The starting design is a nanobody that sits against a DinB-like domain-containing protein from Bacteroidota, mainly through its CDR loops. All structures and binding effects here are computed rather than measured, and may be mistaken.

Target: MTIAAVITDVSNTLIDTFSTIDTWFEKDGNLRAYRPVHNGWTIDEILEHIGLTNHYLLILIEKAATKAVANIQQADLANELANHTFQHEKLATIGQHQSFTWIRPEHMEPKGINASTEVRQQLKTQVQQCLHTLHRLSGGEGVLYKTTMSVNGLGKLNVYEYIYFLAQHGRRHITQMEKNEMAFHSVIK

Starting nanobody: QVQLQESGGGSVQAGGSLTLSCAASGYTSNDIIIGWFRQAPGKENEGVAAIALSNGRTTYADSVKGRFTISRDNAKDTVYLRMNSLKPEDTAIYYCASSRMPFLTRDAYDYWGQGTQVTVSS

This is the structural model for those sequences.
Amino acid sequence: MTIAAVITDVSNTLIDTFSTIDTWFEKDGNLRAYRPVHNGWTIDEILEHIGLTNHYLLILIEKAATKAVANIQQADLANELANHTFQHEKLATIGQHQSFTWIRPEHMEPKGINASTEVRQQLKTQVQQCLHTLHRLSGGEGVLYKTTMSVNGLGKLNVYEYIYFLAQHGRRHITQMEKNEMAFHSVIK
Amino acid sequence: QVQLQESGGGSVQAGGSLTLSCAASGYTSNDIIIGWFRQAPGKENEGVAAIALSNGRTTYADSVKGRFTISRDNAKDTVYLRMNSLKPEDTAIYYCASSRMPFLTRDAYDYWGQGTQVTVSS
Repeated sequence: MTIAAVITDVSNTLIDTFSTIDTWFEKDGNLRAYRPVHNGWTIDEILEHIGLTNHYLLILIEKAATKAVANIQQADLANELANHTFQHEKLATIGQHQSFTWIRPEHMEPKGINASTEVRQQLKTQVQQCLHTLHRLSGGEGVLYKTTMSVNGLGKLNVYEYIYFLAQHGRRHITQMEKNEMAFHSVIK
Repeated sequence: QVQLQESGGGSVQAGGSLTLSCAASGYTSNDIIIGWFRQAPGKENEGVAAIALSNGRTTYADSVKGRFTISRDNAKDTVYLRMNSLKPEDTAIYYCASSRMPFLTRDAYDYWGQGTQVTVSS
């Protein structure tokens, strides 16, 4: 898979994921406020959590992008591109709502204080920043820096893999919101 | 600004134990993570363990699970790394570091201590 094909796949996954997430802001208010017993978060709280996680992931993504660009003058980019890999299968497992655990400090817990419209705009801004970073790295420069991601044994990720990770985290929470919707409809029947 | 100081390093025979301490000050809320990292000669810096000061949740590298325990004493502003069943492969300079991000990843950490040497002889 060429680096151009990787960048296109990451961009499409990002757009598709967050377009799907955006539809959840249009769901009925009673559904979005429903608190299921088994997972503890409402849909509105899940949406807030996605924005909180994206915020911190973007700090890491931007640091990695800056370091990748800084490596251009010392690297043989053509050789790095010829040997690049993309950990598609490992990263796709993040998109499943599975039992692996993140450290979740208190400031990453949703507090229910952000208005739904503010969270919706936050997500749109975050997606645009990811797309901007992909554009900045359109020559494949993002392969020039890798750092360890301790979540789920992923090992070292380049910048494109970090952005894909962000998208897959969003996808795992789509599955979580779908479970909330099923539970809600089971209660009101 | 956050300040970190490690202590408790030293030499021990394989199978022995050590406890490292990280004195942490200068943070304004409990919304930080303290992590331990290590760097062996000729190897990359790697994450060992981390603890969220807000709720005490922890994570561990696979290579140390079951042998190392990270803990906190918020009254003393200190994070501990209890290292049991030490192996020669654990020989490294150990650093504590702080972050606001929930990842055990070097780039997530903004403030770093000076490091303390741990040497495990066979």

Numbering runs sequentially along each chain, without an antibody scheme. In CDR3, Met101 and Phe103 rest on a target helix bearing Tyr56, Leu57 and Leu60, while Asp107 forms a salt bridge with target Lys67. CDR1 and CDR2 meet the target from Ile103 to His107. Each candidate makes replacements in the current lead, initially this nanobody, and is compared with it.

## Candidate 1

Problem: What does Asp31Glu in CDR1 do?

Solution: Predicted binding is essentially unchanged, and the lead stays. Both acids pack against target His107, so the extra length seems tolerated in this setting.

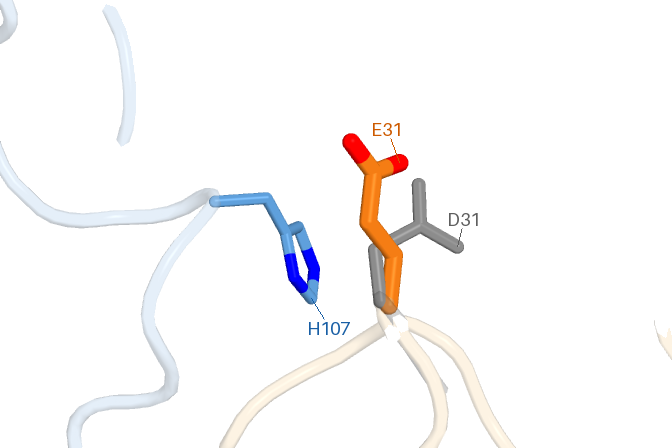
Asp31Glu beside target His107, with the old side chain gray, the new one orange and target residues blue. The close-ups each come from a single predicted structure, whose polar contacts are dashed; a bond that most other predictions lack is treated as absent in the text.

## Candidate 2

Problem: How does Asp31Leu fare?

Solution: It is predicted to destabilize the complex and is dropped. The model cannot place this candidate reliably. Since glutamate is tolerated, the spot beside target His107 may prefer a polar group.

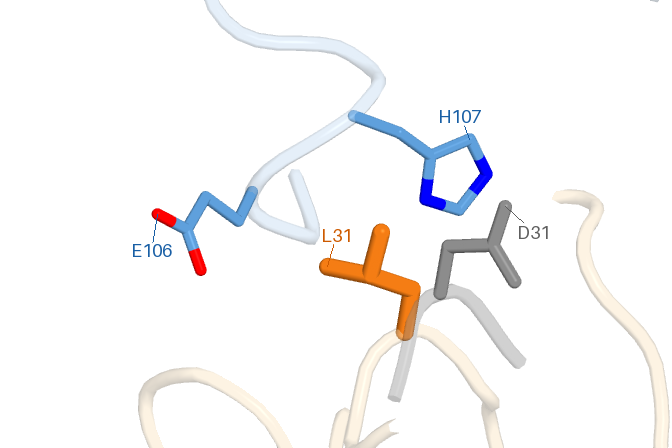
Asp31Leu near target Glu106 and His107.

## Candidate 3

Problem: What follows from Ile33Leu in CDR1 with Asp107Tyr in CDR3?

Solution: A large predicted loss follows, with no dependable pose. In the lead, Ile33 packs on target Pro105, while Asp107 pairs with target Lys67 and hydrogen-bonds to Lys63, Tyr145 and Thr147. Losing that charge is a plausible cause, but neither replacement is tested alone.

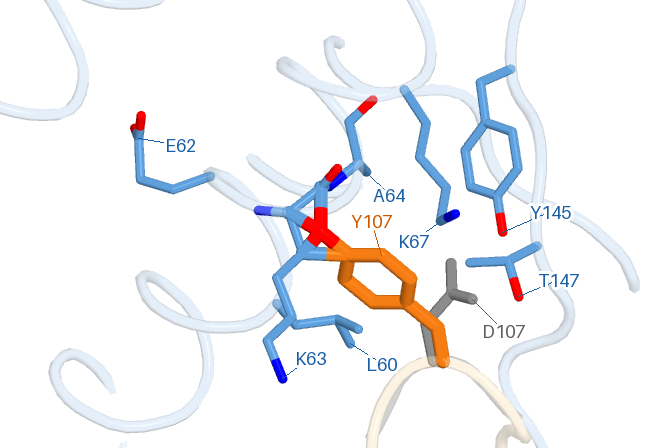
Asp107Tyr near target Lys63, Lys67, Tyr145 and Thr147.

## Candidate 4

Problem: What is the effect of Ala50Thr in CDR2?

Solution: This candidate is less likely to bind, by the model, and its placement is uncertain. Ala50 only grazes target Ile103, so the contacts offer little explanation.

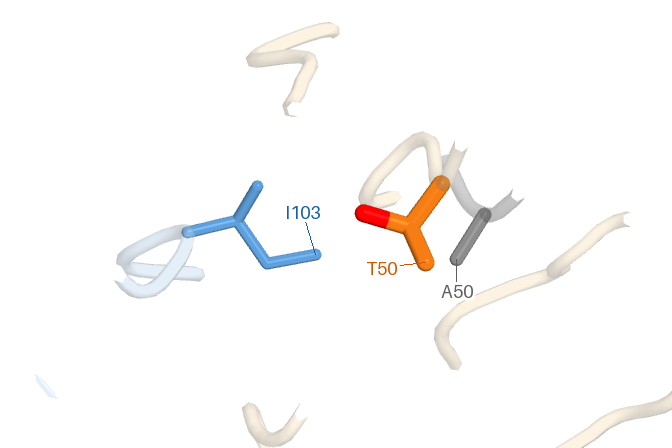
Ala50Thr beside target Ile103.

## Candidate 5

Problem: What happens when Asp31Glu accompanies Pro102Thr in CDR3?

Solution: The pair is predicted to destabilize the complex greatly, leaving the pose unresolved. Asp31Glu alone is neutral in this lead, which points to Pro102Thr. The proline packs on target Ile103, Pro105 and Met108, and its rigid ring may also shape CDR3.

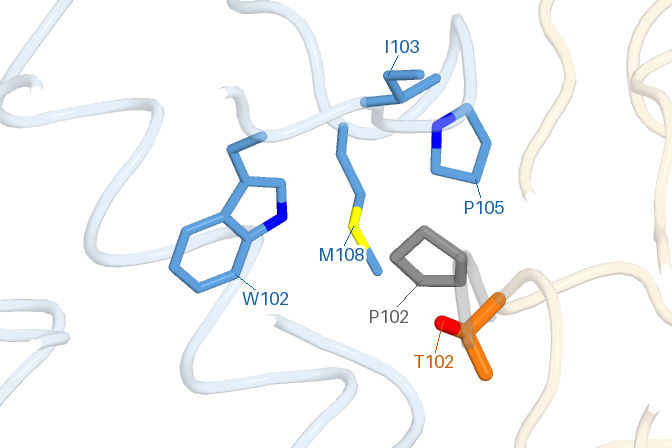
Pro102Thr among target Ile103, Pro105 and Met108.

## Candidate 6

Problem: How does Arg57Ser in CDR2 compare?

Solution: It is predicted to stabilize the complex and becomes the current lead. Arg57 puts a positive charge close to target Arg104. Serine instead packs against that residue and hydrogen-bonds to its backbone, probably exchanging repulsion for attraction.

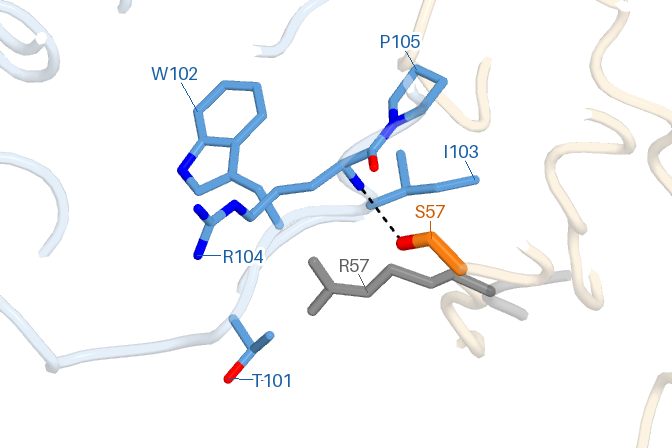
Arg57Ser beside target Ile103 and Arg104.

## Candidate 7

Problem: What does Ser54Ala do in CDR2?

Solution: The model sees little difference, so Ser54 stays. Alanine gives up a hydrogen bond to the backbone of target Glu106 and most of the packing there. That bond may be dispensable, or offset by new contacts with target Val151 and Asn152.

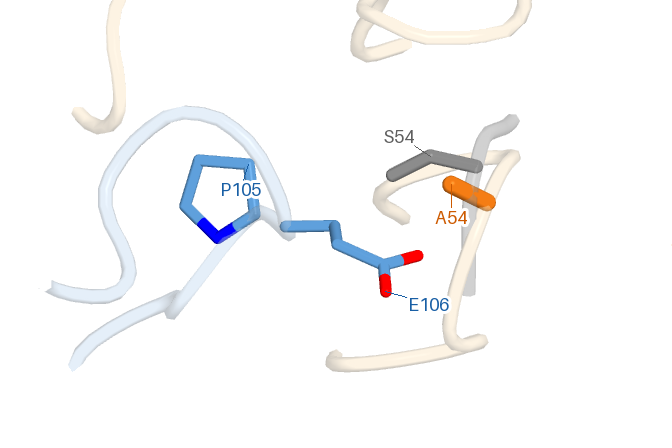
Ser54Ala near target Pro105 and Glu106.

## Candidate 8

Problem: How does Thr105Tyr in CDR3 turn out?

Solution: Binding is far less likely, by the model, which finds no convincing pose. Thr105 hydrogen-bonds to the backbone of target Thr148, and an aromatic ring may be too bulky beside that loop.

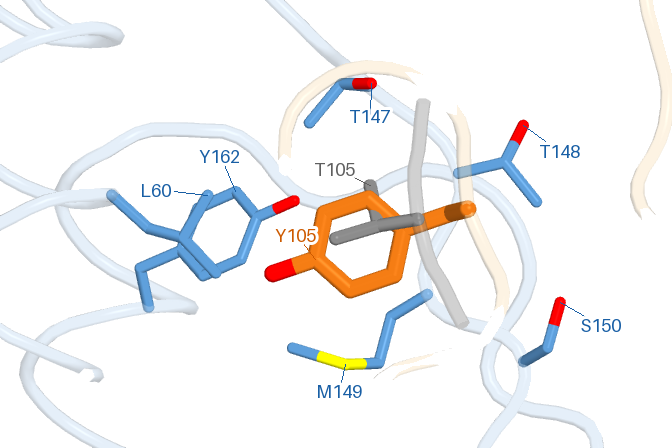
Thr105Tyr near target Thr147, Thr148 and Met149.

## Candidate 9

Problem: What do Ala52Val and Thr59Val in CDR2 do together?

Solution: They give a predicted gain, and both enter the current lead. Val52 keeps alanine's contact with target Pro105 and adds Ile103, on which Val59 packs as threonine did. Nonpolar side chains plausibly suit this nonpolar patch, though their separate contributions are unknown. Binder Asp31 also gains a hydrogen bond to the backbone of target Glu106, while Ser54 and Ser57 lose theirs to the target backbone.

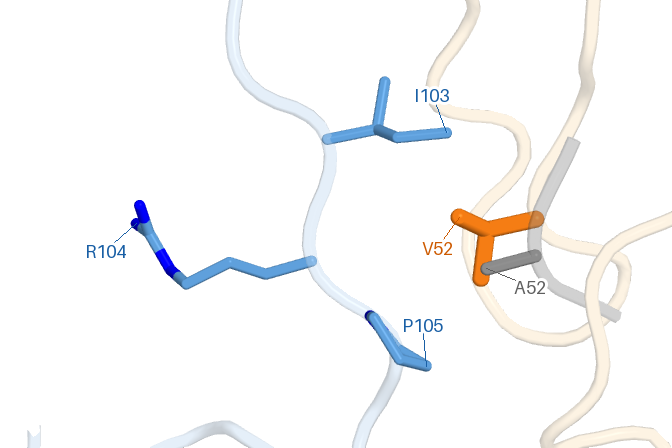
Ala52Val against target Ile103 and Pro105.

## Candidate 10

Problem: What comes of Ala108Asp in CDR3?

Solution: The result is a large predicted loss, without a trustworthy pose. Ala108 lightly brushes target Leu60, and a charge beside that hydrophobic residue is probably costly.

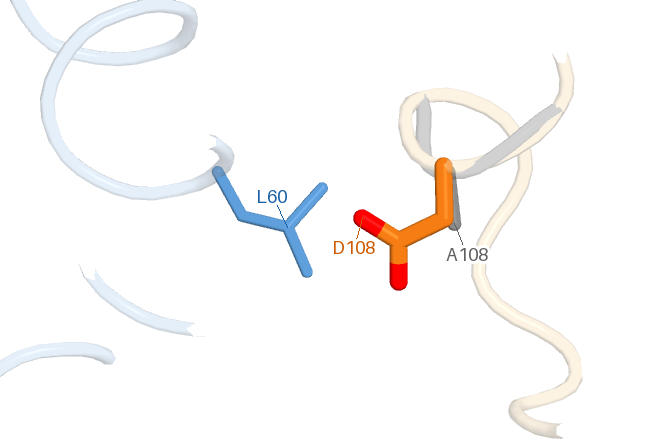
Ala108Asp near target Leu60, with the candidate laid onto the earlier design's pose.

## Candidate 11

Problem: How do Phe103Ile and Asp107Gly in CDR3 fare?

Solution: They are predicted to destabilize the complex severely, and no pose is reliable. Phe103 nestles among target Tyr56, Leu57, Leu60, Trp102 and Met149, a pocket isoleucine may fill poorly. Glycine cannot form the salt bridge to target Lys67. Either replacement could be responsible.

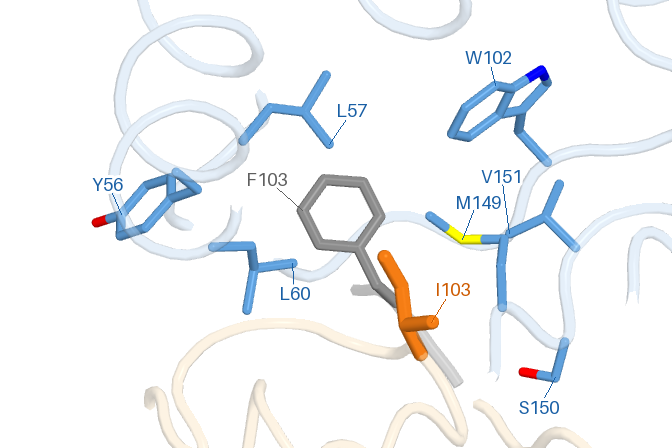
Phe103Ile among target Tyr56, Leu57, Leu60, Trp102 and Met149.

## Candidate 12

Problem: What about Val59Tyr in CDR2 with Phe103Val in CDR3?

Solution: This candidate is much less likely to bind, by the model, and its position is unclear. Valine may underfill the pocket of Phe103, while tyrosine may crowd target Ile103, where Val59 packs. The effects cannot be separated.

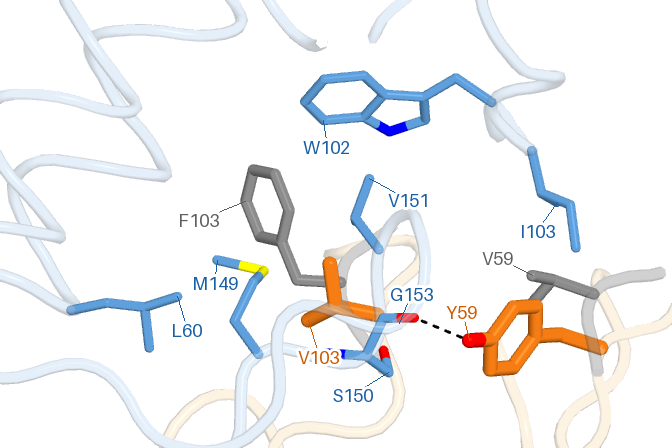
Phe103Val and Val59Tyr near target Leu60, Trp102 and Ile103.

## Candidate 13

Problem: What results from Arg106Pro with Asp107Gly in CDR3?

Solution: The predicted loss is large, and the pose is uncertain. Arg106 only skims target Tyr145 to Thr147, but proline could distort CDR3. Glycine again removes the charge facing target Lys67, a suspected cause that is not isolated.

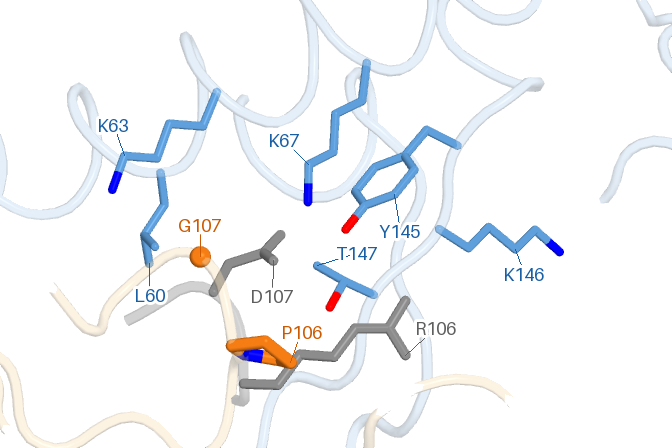
Arg106Pro and Asp107Gly near target Lys67, Tyr145 and Thr147.

## Candidate 14

Problem: How does Phe103Tyr in CDR3 compare?

Solution: Predicted stability holds about level, so Phe103 stays. Tyrosine retains target Leu57, Leu60 and Met149, trading Tyr56 and Trp102 for Val151. The pocket seems to accept either aromatic ring.

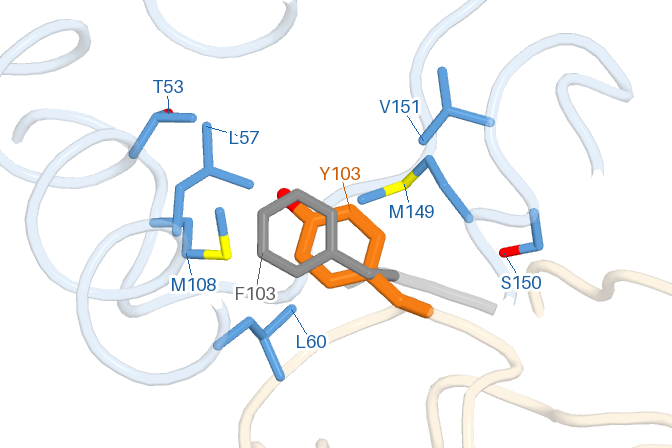
Phe103Tyr among target Leu57, Leu60, Met149 and Val151.

## Candidate 15

Problem: What does Thr105Ile do in CDR3?

Solution: It makes binding more likely, by the model, and is carried forward. Isoleucine gives up the hydrogen bond to the backbone of target Thr148, keeps packing on Met149 and adds Thr147. Given the tyrosine result, moderate nonpolar bulk appears to suit this site. Binder Ser57 also regains its bond to target Arg104.

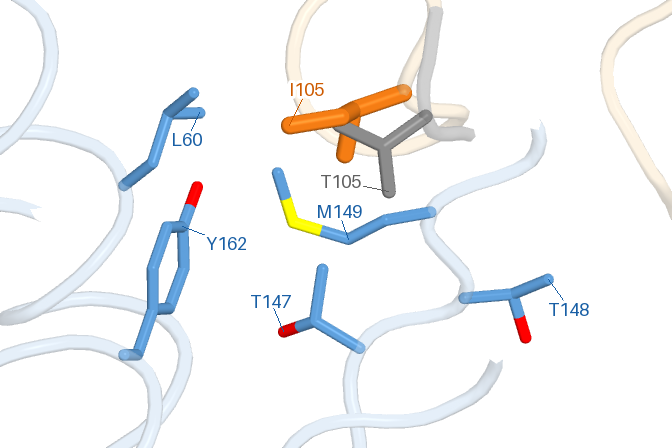
Thr105Ile against target Thr147 and Met149.

## Candidate 16

Problem: What follows from Val59Ile in CDR2 with Leu104Asp in CDR3?

Solution: Together they are predicted to destabilize the complex substantially. Ile59 keeps target Ile103 and Val151 but loses Thr101. Asp104 packs on target Val151 and hydrogen-bonds to its backbone, where leucine makes only light contact. Burying a charge may cost more than that bond returns, and binder Glu44, Ser54 and Ser57 lose hydrogen bonds, but neither replacement is isolated.

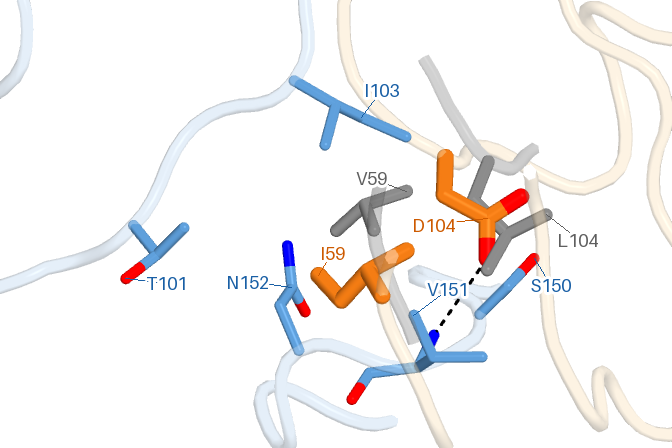
Val59Ile and Leu104Asp near target Thr101, Ile103 and Val151.

## Candidate 17

Problem: How do Asn55His in CDR2 and Ile105Asn in CDR3 turn out?

Solution: They bring a large predicted loss. His55 preserves the hydrogen bond to the backbone of target Arg104. Asn105 hydrogen-bonds to target Thr147, Thr148 and Tyr162 but leaves Met149. Nonpolar packing may matter more here than polar bonds, although histidine could share the blame.

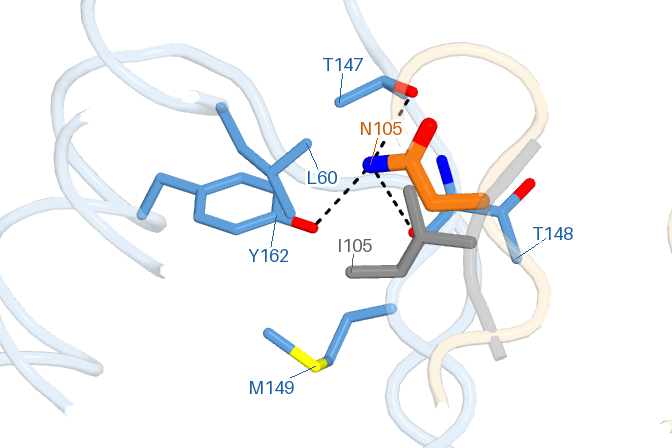
Ile105Asn near target Thr147, Thr148, Met149 and Tyr162.

## Candidate 18

Problem: What does Asp31Glu do in the current lead?

Solution: Binding is now far less likely, by the model. Asp31 has come to hydrogen-bond with target His107 and the backbone of Glu106 and His107. Glutamate loses these bonds while remaining near the negative charge of Glu106. A once neutral replacement seems to become costly when the shorter side chain is closely fitted.

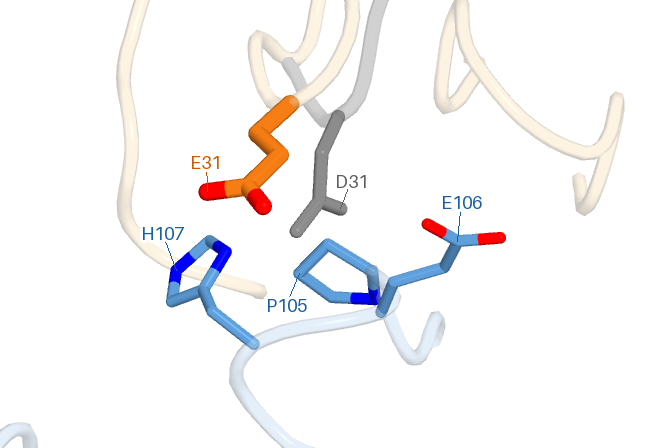
Asp31Glu beside target Glu106 and His107.

## What the target favors

Candidate 15 is the best design overall, carrying Ala52Val, Arg57Ser, Thr59Val and Thr105Ile. It is far more likely to bind than the start, by the model, and its interface is predicted with confidence.

Final nanobody: QVQLQESGGGSVQAGGSLTLSCAASGYTSNDIIIGWFRQAPGKENEGVAAIVLSNGSTVYADSVKGRFTISRDNAKDTVYLRMNSLKPEDTAIYYCASSRMPFLIRDAYDYWGQGTQVTVSS

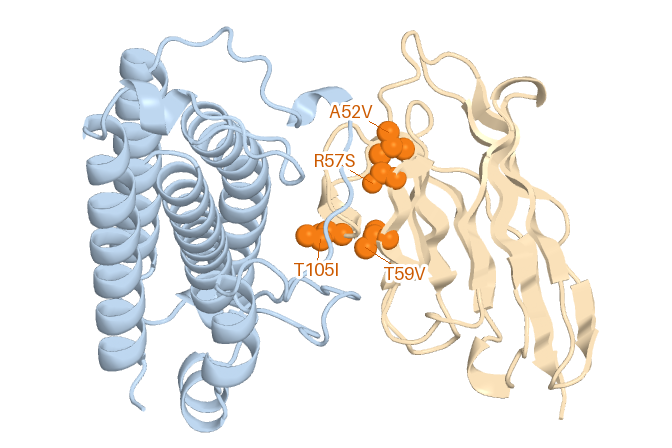
The final complex, with the target pale blue, the binder pale orange and side chains that differ from the start as orange spheres.

The predictions favor a hydrophobic CDR3 core on the target's Tyr56 to Leu60 helix, with Met101, Pro102 and an aromatic ring at binder position 103. They favor moderate nonpolar side chains around it: Ile105 against target Thr147 and Met149, and the Val52 and Val59 pair over target Ile103.

At the polar edges, they favor short Asp31 beside target His107, small uncharged Ser57 beside target Arg104, and probably Asp107 facing target Lys67, though that aspartate is only ever replaced alongside another residue.

They disfavor positive charge at binder position 57, threonine at 50, aspartate at 108, tyrosine at 105, and leucine or, in the final design, glutamate at 31. Paired replacements also suggest avoiding the loss of Pro102, smaller side chains at 103, and polar ones at 104 or 105, even when these add hydrogen bonds.